The binder covers a loop-rich, proline-studded face of an FeoA domain from Thermoprotei, along with the edges of neighbouring helices and strands. FeoA proteins are associated with ferrous iron transport. The binder is a nanobody, and residues are numbered sequentially along each chain, without an antibody numbering scheme.

Target: MTAMPTDTSRPRAVPLVALPPGSRARILTVTNGGHGVRMRLLQMGLTPGAVVEIVENYGRGPILVRVRGAVIALGRGLAEKVLVEPV

Starting nanobody: QVQLQQSGGGLVQAGGSLRLSCAASGRISSIAFTGWFRQAPGKEREFVGGIQWRGGSTTYADSVRGRFTISRDDAKATVYLQMNSLKPEDTAVYYCATLFRTTTGGRVKLHFIWGQGTQVTVSS

This is the structural model for those sequences.
Amino acid sequence: MTAMPTDTSRPRAVPLVALPPGSRARILTVTNGGHGVRMRLLQMGLTPGAVVEIVENYGRGPILVRVRGAVIALGRGLAEKVLVEPV
Amino acid sequence: QVQLQQSGGGLVQAGGSLRLSCAASGRISSIAFTGWFRQAPGKEREFVGGIQWRGGSTTYADSVRGRFTISRDDAKATVYLQMNSLKPEDTAVYYCATLFRTTTGGRVKLHFIWGQGTQVTVSS
Repeated sequence: MTAMPTDTSRPRAVPLVALPPGSRARILTVTNGGHGVRMRLLQMGLTPGAVVEIVENYGRGPILVRVRGAVIALGRGLAEKVLVEPV
Repeated sequence: QVQLQQSGGGLVQAGGSLRLSCAASGRISSIAFTGWFRQAPGKEREFVGGIQWRGGSTTYADSVRGRFTISRDDAKATVYLQMNSLKPEDTAVYYCATLFRTTTGGRVKLHFIWGQGTQVTVSS
């Protein structure tokens, strides 16, 4: 059987694009995004610490997320750059 | 309810290739995402790449994009990491991890399960 990691310092961060519908996650950081990418995410309310709910993610096309009660559409390329921790 | 078994890894010269495998067993229908992570000594674990099980969409870290390829064999519930054009800075312990879901009362809850890790060493 597979062994669980024993190192508790290992983060459980995944790209936002990986999450299935109905799940929730806390935004941790944006990876290697340029200043413009970071600013677009901030303008959409996708800031570190914010909790999002995945409304739609069917493996292609935009991802729909709910943040602060509003549903927004993210391109998959942008969603790749957002690291989150499932909650 | 999901178990992972990693295989592959080893020592290879710079410019060489290796393929890592991550076989899942148990309640594999609940898997949402399988990803690869790596951790070099003294460094934080970093995301390498992964595949969304629904739809098959792949994602890569910029440092490996174009050199590493992720694929899967659905019949074997196995995800592969093909690593080409390896560099000494790719030296690390590589972990696969799966994100699987459970549903209770209509609410989806996500869980991480990690593989045991395998060493990849790229000599210059």

Every structure and every verdict on binding here is computed, not measured. Substitutions are always in the nanobody, and each variant is compared with its parent, the best design up to that point.

What does p.Gln52Asn + p.Phe112Val do? In CDR2, Gln52 hydrogen-bonds to target Arg76; in CDR3, Phe112 lies against target Arg12, Val14 and Pro86.

Prediction: The modelled interface deteriorates sharply, leaving no reliable pose. Valine may be too small to replace the aromatic ring, though the pairing prevents firm blame.

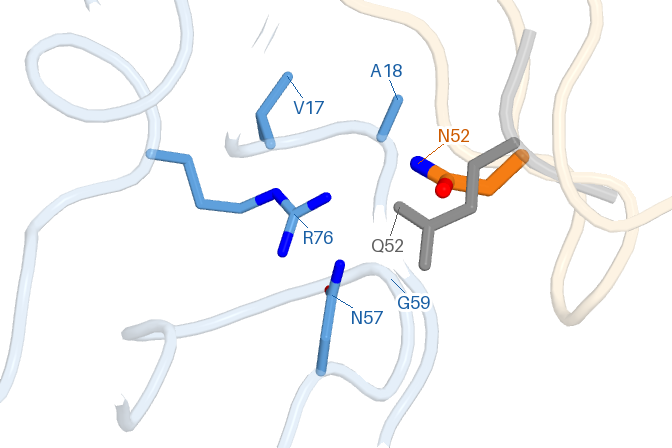
Position 52 with p.Gln52Asn near target Val17, Gly59 and Arg76, showing the old side chain in gray, the new in orange and the target in blue. Dashes in these pictures mark polar contacts in a single prediction; a bond that most other predictions lack is treated as absent in the text.

How does p.Arg54Asn + p.Ser57Met fare? Both sit in CDR2, where Arg54 rests on target Tyr58 and Ser57 grazes target Gly59 and Arg76.

Prediction: The pair is predicted to be harmful, and its placement is uncertain. Methionine may crowd a spot occupied by a small residue, or asparagine may suit the tyrosine poorly.

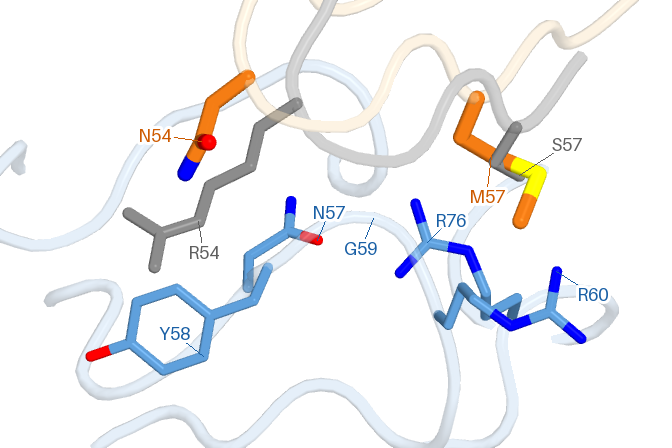
Substitutions p.Arg54Asn + p.Ser57Met near target Tyr58, Gly59 and Arg76.

What follows from p.Thr59Ser, at a CDR2 residue that leans on target Glu80?

Prediction: It is predicted to be harmless, and the parent stays. Serine still meets Glu80, suggesting that threonine's methyl group is dispensable here.

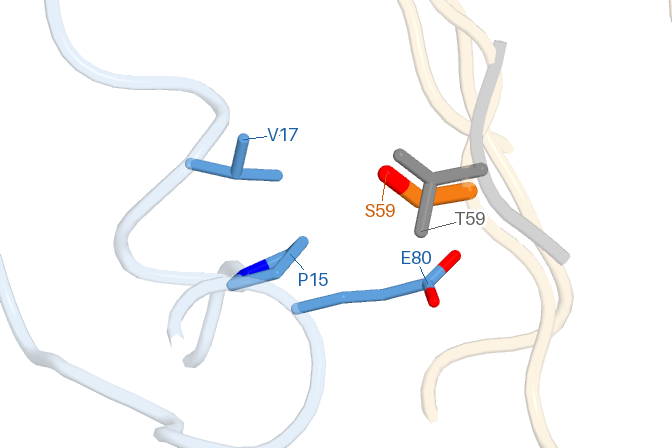
Substitution p.Thr59Ser near target Pro15, Val17 and Glu80.

What about p.Gly55Leu + p.Arg101Tyr? Gly55 in CDR2 brushes target Tyr58, and Arg101 in CDR3 only skims target Pro20.

Prediction: This is predicted to be very harmful, with no dependable pose. Losing glycine may strain CDR2, or a rigid ring may fit badly beside Pro20.

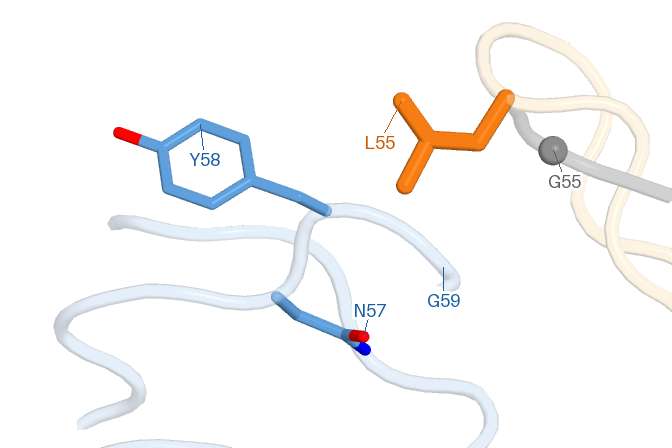
Substitution p.Gly55Leu near target Asn57, Tyr58 and Gly59.

How does the interface respond to p.Phe33His + p.Thr58Arg? Phe33 in CDR1 covers target Ala18, while Thr58 in CDR2 has slight contact with target Glu80.

Prediction: The modelled interface deteriorates badly, and no trustworthy arrangement emerges. Histidine is probably a poorer partner for alanine's methyl group, although the long arginine could also be responsible.

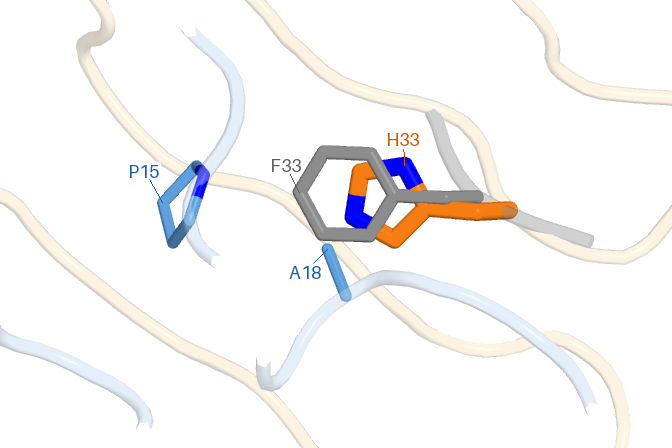
Substitution p.Phe33His near target Pro15 and Ala18.

What comes of p.Gln52Phe + p.Arg107Val? Gln52 has its hydrogen bond to target Arg76, and Arg107 in CDR3 sits near the like charge of target Arg24.

Prediction: The combination is predicted to be severely harmful, and the nanobody finds no convincing position. Phenylalanine adds bulk and cannot keep the hydrogen bond, which may outweigh any relief of charge repulsion.

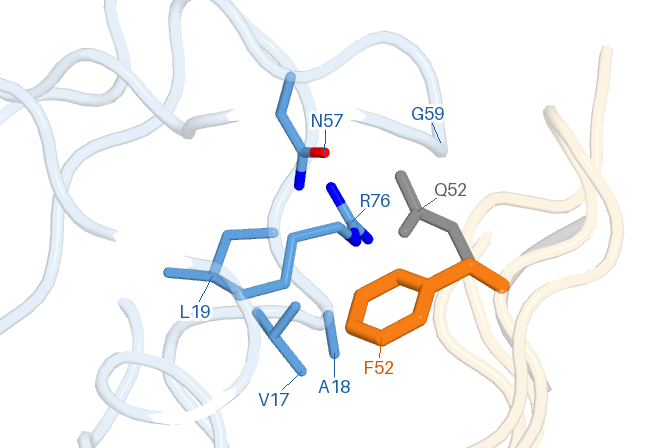
Substitution p.Gln52Phe, laid onto the parent's pose, near target Val17, Gly59 and Arg76.

What is the effect of p.Arg54Leu + p.Leu110Ile? Arg54 lies on target Tyr58, and Leu110 in CDR3 nestles among target Pro20, Ser23 and Pro86.

Prediction: The modelled interface holds level, so neither is adopted. The pose shifts, but both new residues keep the old partners. Position 54 apparently needs no charge, and position 110 accepts a similar hydrocarbon.

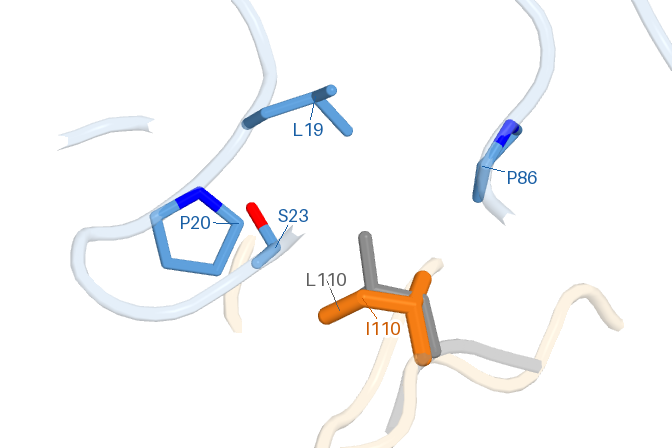
Substitution p.Leu110Ile near target Pro20, Ser23 and Pro86.

How does p.Arg54Asn + p.Ser57Leu turn out? Again, Arg54 contacts target Tyr58, and Ser57 lightly meets target Gly59 and Arg76.

Prediction: The modelled interface deteriorates greatly and has no settled pose. Bulk at position 57 is again a suspect, but so is Asn54, which this variant shares with the methionine one.

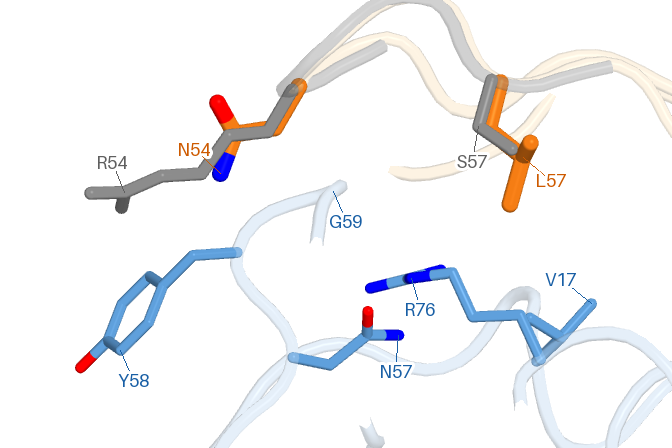
Substitutions p.Arg54Asn + p.Ser57Leu near target Tyr58, Gly59 and Arg76.

What does p.Arg101Lys do, at the residue that skims target Pro20?

Prediction: It is predicted to be helpful, and this variant becomes the parent. Lysine rests against Pro20 and hydrogen-bonds to the backbone of target Pro21, perhaps because its slimmer tip fits more closely in this setting. The pose shifts, and the binder's Phe112 trades target Arg12 for Pro11.

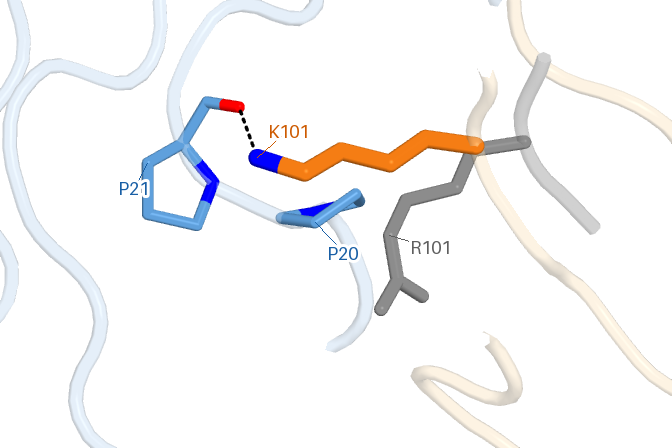
Substitution p.Arg101Lys near target Pro20 and Pro21.

And p.Gly55Leu + p.Ser57Tyr? In this parent, Gly55 grazes target Tyr58, Gly59 and Arg60, and Ser57 hydrogen-bonds to target Arg76.

Prediction: The modelled interface deteriorates. Leu55 lies against target Tyr58 and Gly59, and Tyr57 against target Val17 and Arg76, without serine's hydrogen bond. The added bulk may displace the nanobody: the pose shifts, bringing its Arg45 near the like-charged target Arg10.

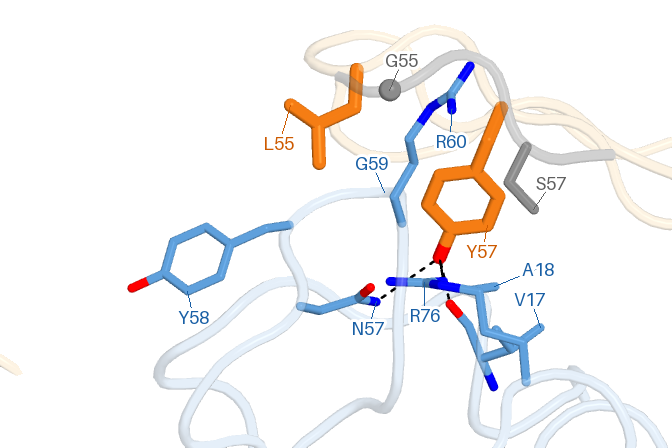
Substitutions p.Gly55Leu + p.Ser57Tyr near target Val17, Tyr58, Gly59 and Arg76.

What happens with p.Gln52Asn + p.Val108Leu? Gln52 now rests on target Gly59, and Val108 in CDR3 on target Gly22 and Ser23.

Prediction: The modelled interface improves, and both are carried forward. Asn52 keeps the Gly59 contact and hydrogen-bonds to target Arg76 and the backbone of target Val17, while Leu108 retains valine's partners. The shorter amide seems well placed, though leucine may share the credit. This also points to Val112 as the likelier problem in the first variant.

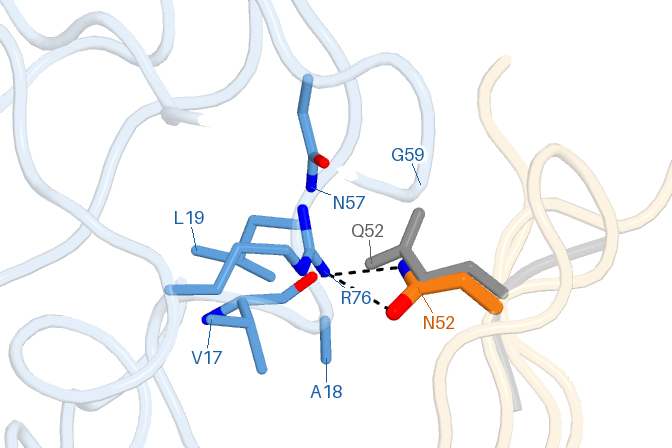
Substitution p.Gln52Asn near target Val17, Gly59 and Arg76.

What about p.Phe100Thr + p.His111Arg, at CDR3 positions with no consistent target contact?

Prediction: The pair is predicted to be helpful and joins the parent. Neither new residue touches the target steadily, so their contacts do not explain the gain. The pose shifts and the binder's Leu110 regains target Pro86, a contact lost in the previous step, possibly through a change in loop shape.

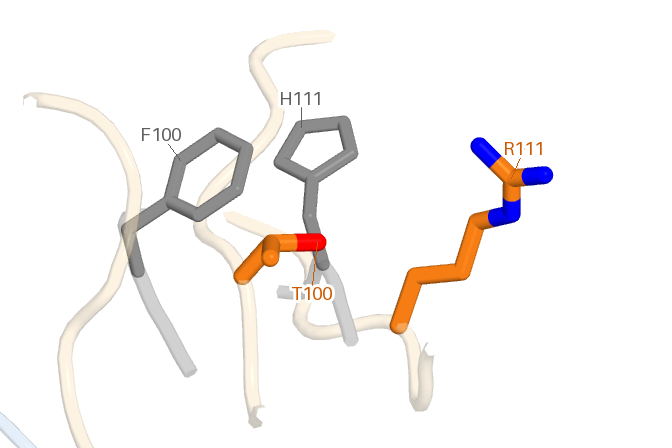
Substitutions p.Phe100Thr + p.His111Arg, with no target residue close enough to draw.

What does p.Arg54Ala do alone, given that Arg54 rests on target Tyr58?

Prediction: The modelled interface is essentially unchanged, and the parent stands. Alanine only brushes target Tyr58 and Gly59, so the long side chain seems to contribute little.

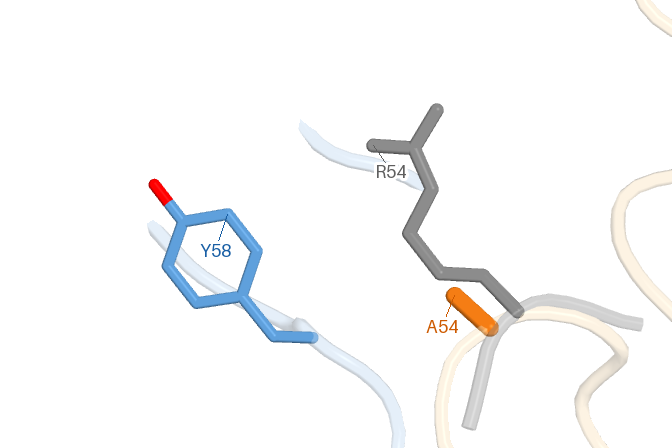
Substitution p.Arg54Ala near target Tyr58.

How does p.Ala32Ser + p.Gly55Ser fare? Ala32 in CDR1 sits against target Pro20, and Gly55 just reaches target Tyr58.

Prediction: These small changes are predicted to be very harmful, leaving the pose unresolved. A hydroxyl may be unwelcome against proline's nonpolar ring, or CDR2 may need glycine's backbone freedom.

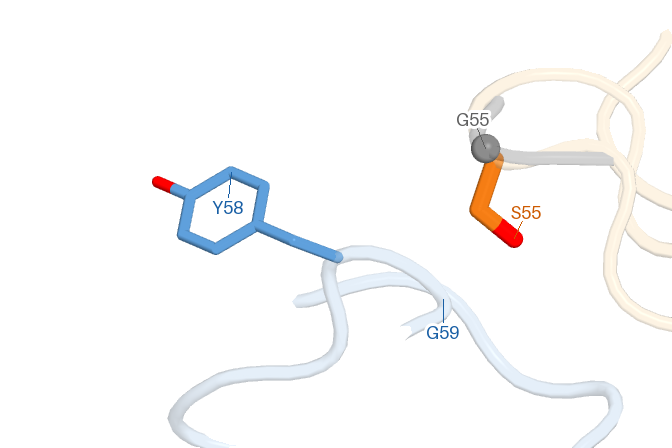
Substitution p.Gly55Ser, laid onto the parent's pose, near target Tyr58 and Gly59.

What results from p.Arg54Ala + p.Lys101Arg? Arg54 contacts target Tyr58, and Lys101 lies on target Pro20.

Prediction: The pair is predicted to be harmless but is not kept. Ala54 skims target Tyr58 and Gly59, and Arg101 only grazes Pro20. Lysine's earlier advantage may depend on its surroundings, since this parent no longer shows the hydrogen bond to target Pro21.

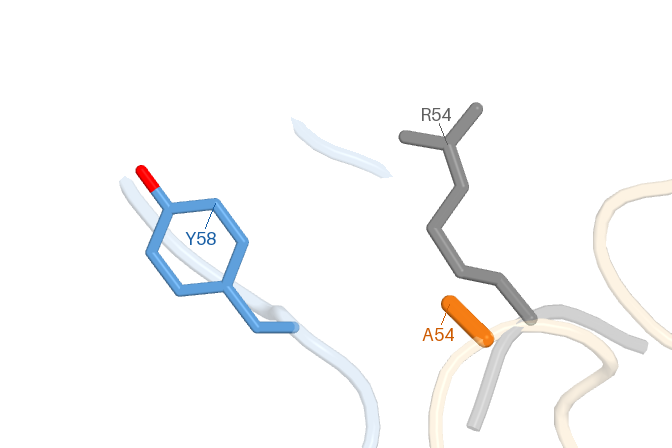
Substitution p.Arg54Ala beside target Tyr58.

What about p.Thr59Leu + p.Lys101Ile? Thr59 now touches target Val17 and hydrogen-bonds to target Glu80, while Lys101 rests on target Pro20.

Prediction: The modelled interface deteriorates steeply, with no credible pose. Leucine removes the hydroxyl facing Glu80, and isoleucine replaces a flexible, charged chain with a branched, nonpolar one. Either could account for the loss.

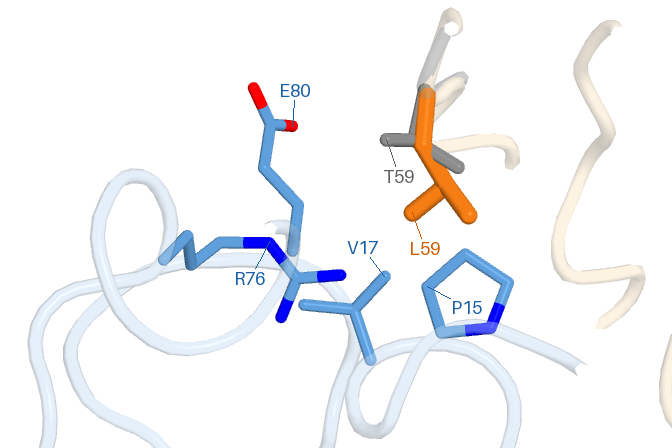
Substitution p.Thr59Leu, laid onto the parent's pose, near target Val17, Arg76 and Glu80.

What does p.Arg54Ala + p.Ser57Gly do? Arg54 lies on target Tyr58; Ser57 touches target Gly59 and hydrogen-bonds to target Arg76.

Prediction: The modelled interface improves, and both are kept. Ala54 again makes only glancing contact, while Gly57 forms a backbone-to-backbone hydrogen bond with target Gly59. Since Ala54 alone was neutral in this parent, glycine probably supplies the gain by letting the backbones approach.

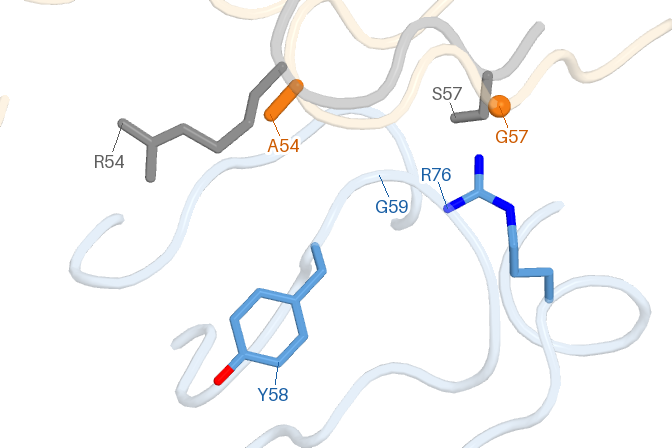
Substitutions p.Arg54Ala + p.Ser57Gly near target Tyr58, Gly59 and Arg76.

That variant is the best overall, with a confidently modelled interface predicted to be far better than the starting one. It carries p.Gln52Asn + p.Arg54Ala + p.Ser57Gly + p.Phe100Thr + p.Arg101Lys + p.Val108Leu + p.His111Arg.

Final nanobody: QVQLQQSGGGLVQAGGSLRLSCAASGRISSIAFTGWFRQAPGKEREFVGGINWAGGGTTYADSVRGRFTISRDDAKATVYLQMNSLKPEDTAVYYCATLTKTTTGGRLKLRFIWGQGTQVTVSS

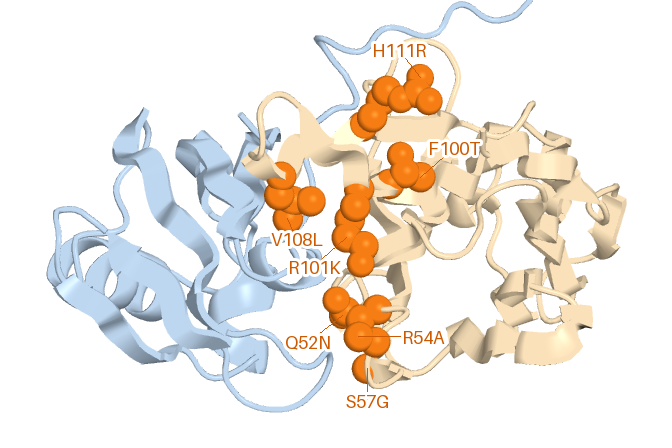
The final complex, with the target in pale blue, the nanobody in pale orange and side chains that differ from the start as orange spheres.

What does this target want from a binder? The predictions favor nonpolar cover for its prolines and small hydrophobic residues: Ala32 on target Pro20, Phe33 on target Ala18, Phe47 on target Pro15, leucine or isoleucine at 110 between target Pro20 and Pro86, and Phe112 across target Val14 and Pro86. Leu108 covers target Gly22 and Ser23, and position 101 suits lysine or arginine beside target Pro20.

In CDR2, they favor compact residues that allow hydrogen bonds: Asn52 for target Arg76 and the Val17 backbone, Gly57 for the backbone of target Gly59, and a small hydroxyl-bearing residue at 59 for target Glu80. Position 54 can be as small as alanine. In the framework, Asp62 and Arg65 form salt bridges with target Lys81 and Glu80, respectively. Thr100 and Arg111 are favored together, apparently indirectly.

The predictions argue against bulk at binder positions 52 and 57, replacing Gly55, adding polarity at 32 or 33, shrinking Phe112, and hydrophobic replacements at 59 or 101. These cautions all come from paired substitutions, so each remains an inference.